Designing a minibinder for a Frankia RelE family toxin

The surface our binder covers has two parts: a strand near the target's amino terminus, and a neighboring helical face where leucines and a valine sit among arginines. It belongs to a RelE family toxin from a type II toxin-antitoxin system of an unclassified Frankia.

Here is the target: MKYTFRWRERAVRQLRAIPQPTALALLRALSLLGDDPRRPGSQVKKLAGHEDRYRLRVGDHRLLYEMDDGVLVVLAVGVGHRREVYCGM

And here is the starting binder, 70 residues long: EKDYEYSEEEMKARFVAQLEEGEPVVLDDGKTVKITKKMLKELRKSLKENKGKSFQDFVKLSYEIIEKYA

Every structure and binding effect we discuss is computed, and nothing has been measured.

At the start, the binder's opening loop runs along the target's strand, while its first and third helices lie against the helical face. Each mutant is made from the running best and compared with it.

We begin with Q18E, E21D, Q56F and D57S, and predicted binding is weaker. Beforehand, binder Gln18 rests on target Ala23 and Leu24, Gln56 on target Ser31 and Gly34, and Asp57 pairs with target Lys2. The mutant cannot be placed reliably, so we cannot say which contact matters.

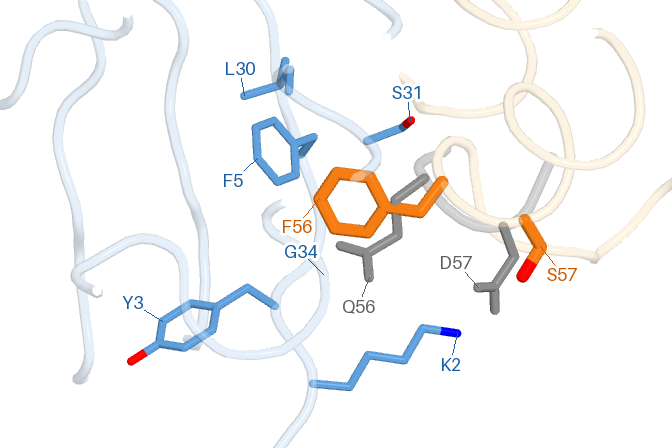
Q56F and D57S near target Lys2, Ser31 and Gly34, with old side chains gray, new ones orange and target residues blue. In every panel, a dashed line is a polar contact in that particular model; the text goes by what most predictions agree on, which may be fewer bonds.

The combination of S7I, E8R, F15I and F55D is predicted to bind more weakly. Binder Phe15 and Phe55, on the first and third helices, together cover target Phe5, Leu24 and Leu27. Aspartate plausibly suits that oily patch poorly, but the new pose is uncertain and no swap is isolated.

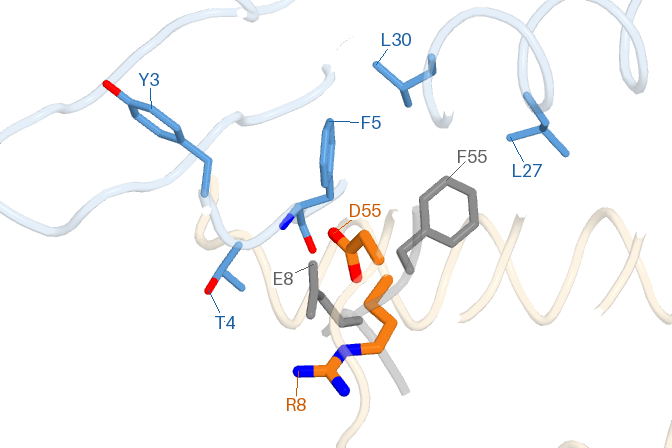
E8R and F55D, laid onto the earlier design's pose, near target Thr4, Phe5 and Leu27.

Making E8L, R14W, D57W and Y63D together is expected to hurt. They remove side chains that meet target Phe5, Arg16, Lys2 and Arg28, respectively. With no dependable model of the mutant complex, the cause stays open.

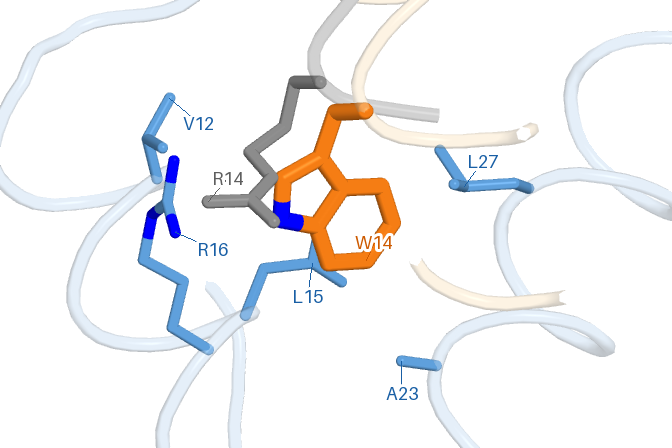
R14W beside target Val12, Leu15 and Arg16.

With E8K and F15Y, both in the first helix, predicted binding is weaker. Binder Phe15 lies on target Leu24 and Leu27, where an added hydroxyl might be buried without a partner. That is only a guess, since the pose is unresolved and the charge at binder position 8 also flips.

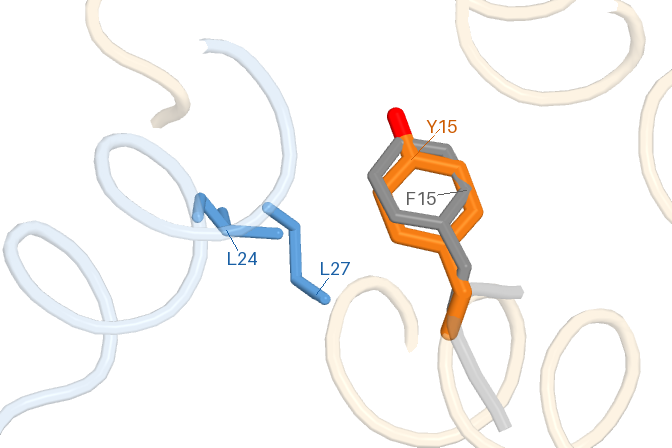
F15Y beside target Leu24 and Leu27.

Now take I65V, in the third helix: it is predicted to bind much more tightly and becomes the running best. Neither isoleucine nor valine keeps a contact with the target. Binder Gln56 gains a hydrogen bond to the backbone of target Gly34, perhaps because the helix settles differently, but the contacts do not explain so large an effect.

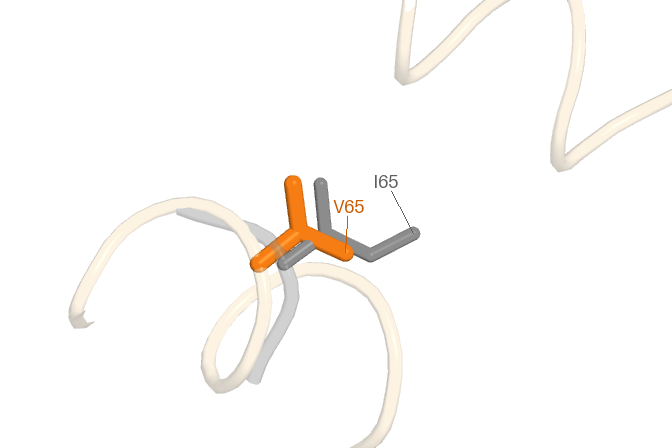
I65V, with no target residue close enough to draw.

For E5D with Y6F, in the opening loop, predicted binding is much weaker. Binder Glu5 forms a salt bridge with target Arg6 and leans on target Leu75. The shorter aspartate loses both and sits near the like charge of target Glu9. Binder Phe6 keeps the backbone bond to target Trp7, so suspicion falls on position 5.

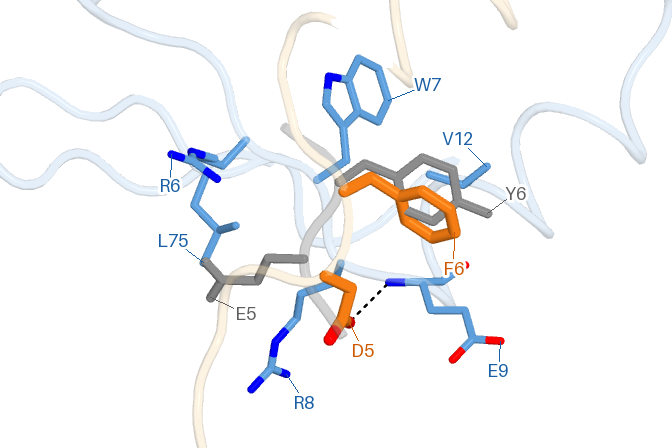
E5D and Y6F among target Arg6, Trp7, Glu9 and Leu75.

A mutant carrying Y4H, D28G, F55I and Q56W is predicted to bind much more weakly. In the running best, binder Asp28 pairs with target Arg28, Phe55 covers target Leu27, and Gln56 bonds to the backbone of target Gly34. Glycine cannot keep that salt bridge, but without a trustworthy pose we cannot divide the blame.

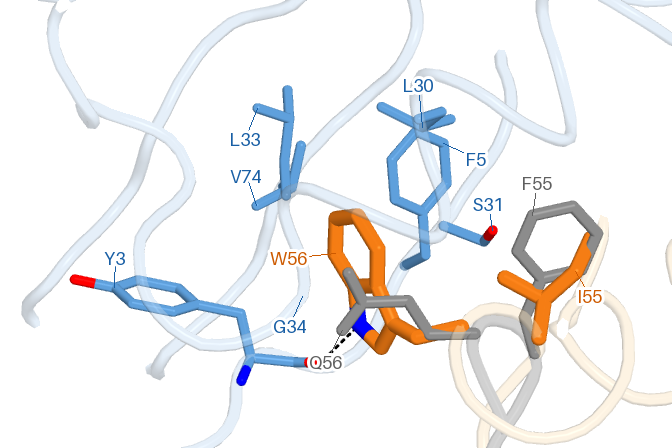
F55I and Q56W near target Phe5, Ser31 and Gly34.

Next come R14E and E23Q, and predicted binding is stronger. Binder Arg14, in the first helix, puts a positive charge beside target Arg16. Glutamate turns that repulsion into a salt bridge while still resting on target Val12. On the binder's first strand, Gln23 gains a hydrogen bond to target Gln20. Either swap may contribute, and both join the running best.

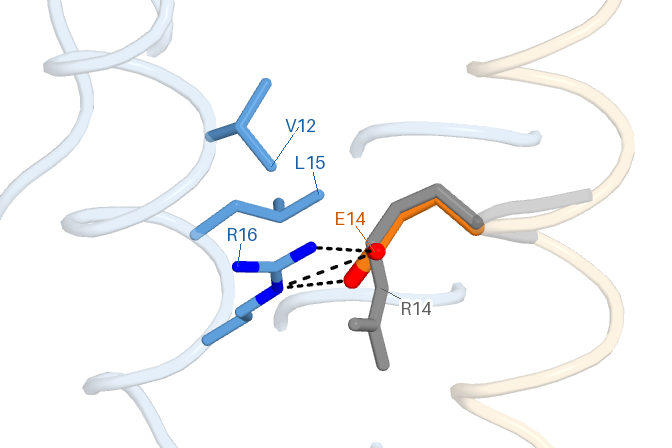
R14E beside target Val12, Leu15 and Arg16.

The pair S7H and E8F is expected to hurt a great deal. Binder Ser7 only grazes the target, while Glu8 lies against target Thr4 and bonds to the backbone of target Phe5. Two rings may fit poorly where the loop enters the first helix, though no reliable structure confirms this.

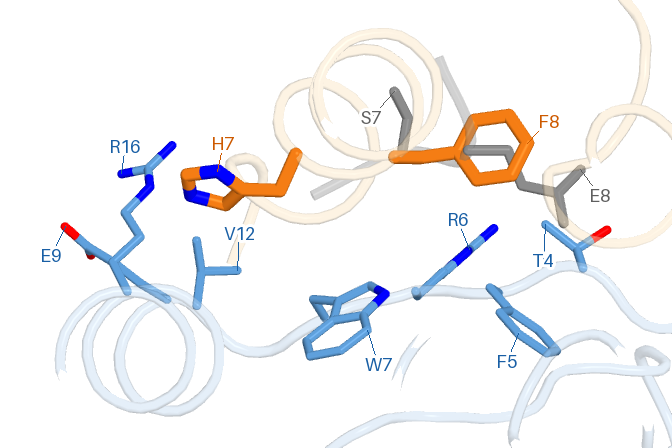
S7H and E8F near target Thr4, Phe5, Arg6 and Trp7.

With E14D alone, the design is predicted to bind much more weakly. Aspartate keeps the salt bridge to target Arg16 but, being one carbon shorter, stops nestling against that residue and target Val12. Some contacts elsewhere go too. The position appears to need reach as well as charge.

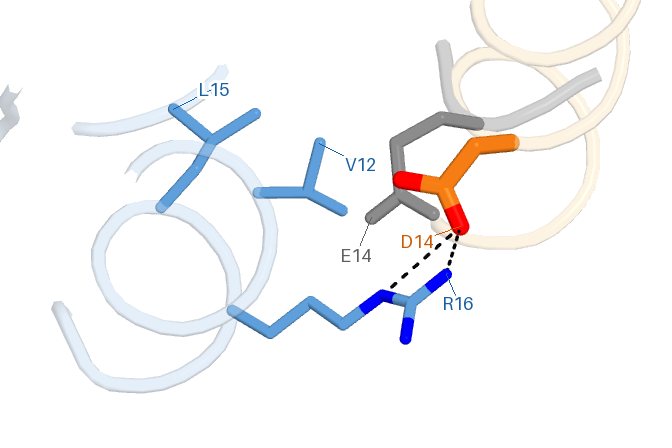
E14D beside target Val12, Leu15 and Arg16.

The loop swap E20D leaves predicted binding about the same. Binder Glu20 hydrogen bonds to target Gln20, whereas aspartate makes no lasting contact. Binder Gln23 also loses its bond there, while Glu21 moves into contact and may compensate. The running best keeps Glu20.

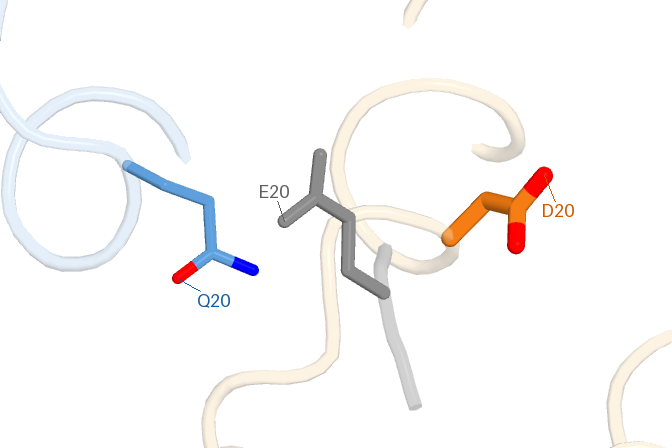
E20D near target Gln20.

On its own, Y6F is expected to make little difference, and it is not kept. Losing the hydroxyl removes a hydrogen bond to target Arg16, but the ring still lies on target Glu9 and Val12, and the backbone still pairs with target Trp7. This points to E5D as the trouble in the earlier pair, although the running best has changed since.

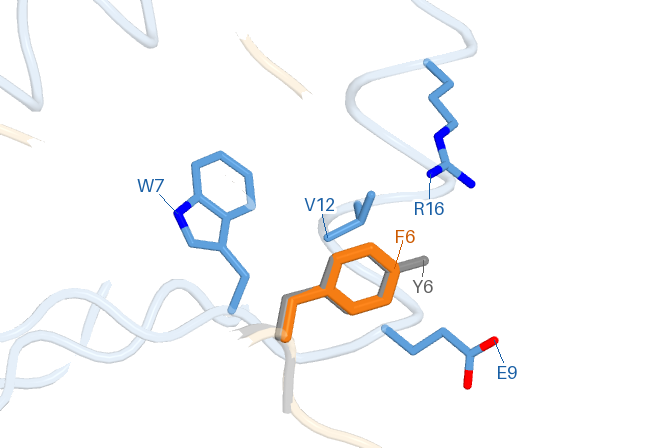
Y6F among target Trp7, Glu9, Val12 and Arg16.

After E20S, predicted binding is essentially unchanged, and the running best stands. Like aspartate, serine lets go of target Gln20 while binder Glu21 steps in. The hydrogen bond from binder position 20 seems dispensable.

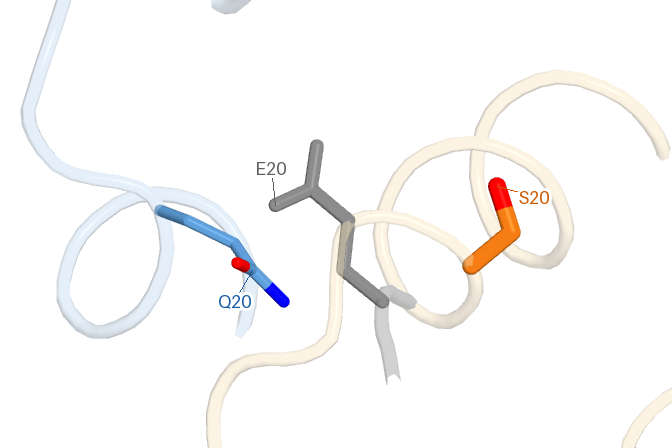
E20S near target Gln20.

Put M11E together with E14Y, and predicted binding is much weaker. Binder Met11 sits on target Trp7, so one swap brings a charge to a hydrophobic contact while the other removes the acid facing target Arg16. Both are plausible costs, but the mutant's placement is too uncertain to tell.

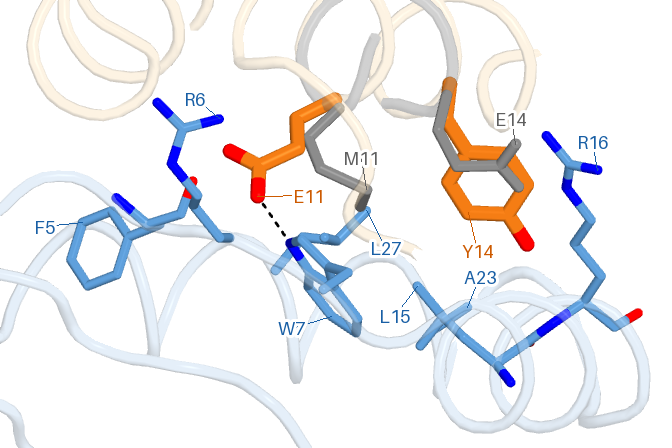
M11E and E14Y near target Trp7, Leu15 and Arg16.

The mutant with E5P and Y63H is predicted to bind much more weakly. Proline still touches target Arg6 but, lacking both a charge and a backbone NH, loses the salt bridge and hydrogen bond to it. Contact with target Leu75 also goes. Binder His63 stays against target Arg28 as tyrosine does, making proline the likelier cause, though it is not tested alone.

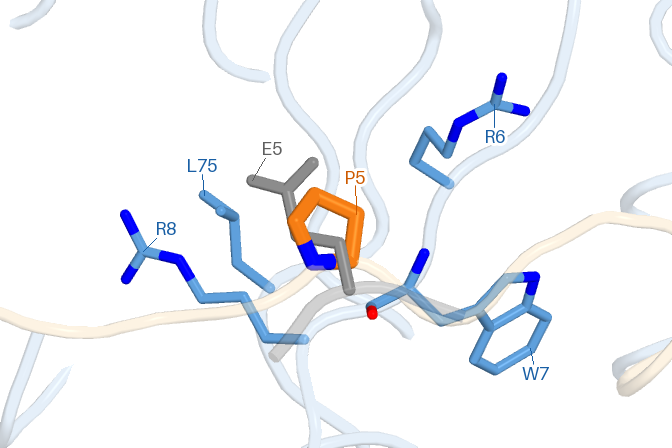
E5P beside target Arg6, Trp7, Arg8 and Leu75.

Together, E8T, M11L, Q18M and Y63N are expected to hurt badly. Binder Met18 spreads beyond target Leu24 to Leu15, Ala23 and Leu27, and binder Leu11 still meets target Trp7. However, binder Asn63 trades ring packing on target Arg28 for a hydrogen bond, and binder Glu14 no longer lies snugly against target Arg16. Extra hydrophobic contact in one place apparently does not offset the other changes.

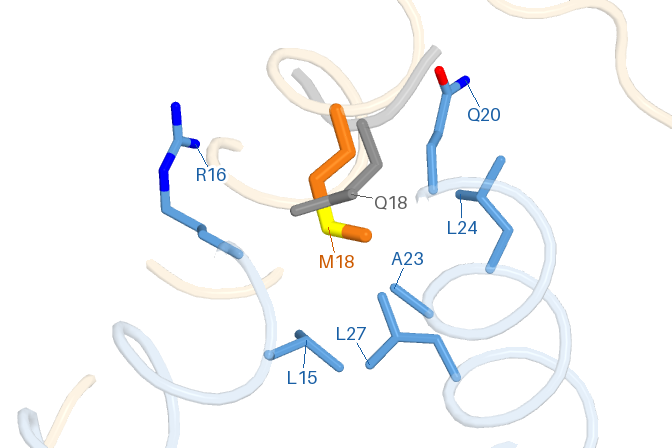
Q18M among target Leu15, Gln20, Ala23, Leu24 and Leu27.

With E5Q and K60T, predicted binding holds about level, and neither swap is carried forward. Binder Gln5 replaces the salt bridge to target Arg6 with a hydrogen bond and still reaches target Leu75. Binder position 60 only brushes target Arg28 either way. Recalling aspartate and proline, we can infer that length and hydrogen bonding matter more than charge at binder position 5.

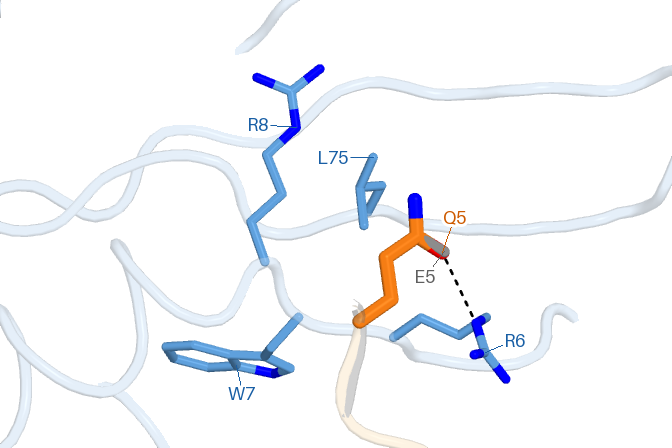
E5Q beside target Arg6, Trp7, Arg8 and Leu75.

A mutant combining E1Q, D3E, S7D and E8R is predicted to bind more tightly and becomes the running best. Binder Gln1 removes a negative charge near target Glu9. Where binder Asp3 has no stable contact, the longer glutamate forms a salt bridge with target Arg8 and bonds to the backbone of target Arg10. Binder position 7 stays peripheral, and the binder's own Arg8 gives up the bond to target Phe5. The gains at the chain's tip may outweigh that loss, but no single swap can take the credit.

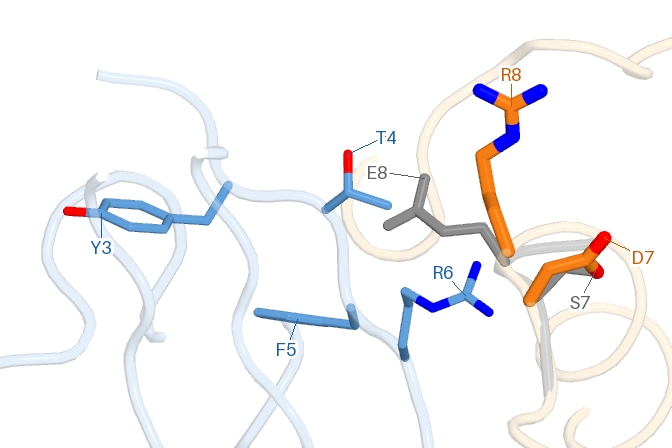
S7D and E8R near target Tyr3, Thr4, Phe5 and Arg6.

That design is the overall best. It carries E1Q, D3E, S7D, E8R, R14E, E23Q and I65V, has a confidently modelled interface, and is predicted to bind much more tightly than the start.

Its sequence is: QKEYEYDREEMKAEFVAQLEEGQPVVLDDGKTVKITKKMLKELRKSLKENKGKSFQDFVKLSYEVIEKYA

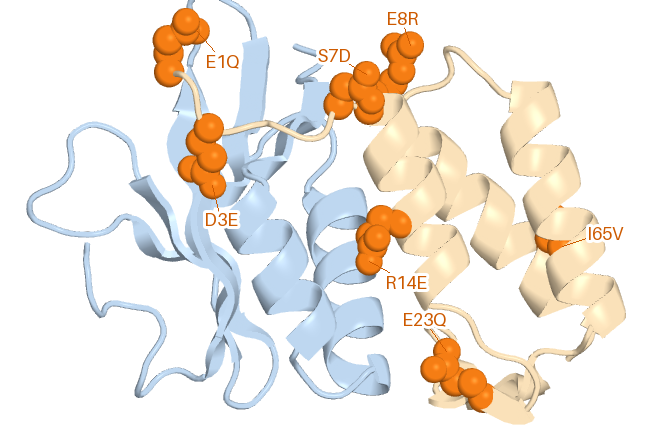
The whole final complex, with the target pale blue, the binder pale orange and side chains that differ from the start as orange spheres.

So what does this target want? Along its strand, the predictions favor backbone pairing from binder positions 4 and 6, an aromatic ring at 6, and a long polar side chain, glutamate or glutamine, at 5. They favor glutamates at binder positions 3 and 14, reaching target Arg8 and Arg16. The hydrophobic center keeps binder Met11, Phe15 and Phe55 over target Trp7, Leu24, Leu27 and Phe5, flanked by binder Gln56 at target Ser31 and binder Asp28 and Tyr63 at target Arg28, although these are only ever changed in groups. Valine is favored at binder position 65, away from the interface, while position 20 tolerates smaller polar residues.

The predictions argue against shortening binder position 14 to aspartate and, less directly, against aspartate or proline at 5 and charges in the hydrophobic center. Around this target's arginines, they favor side chains long enough to pack as well as pair.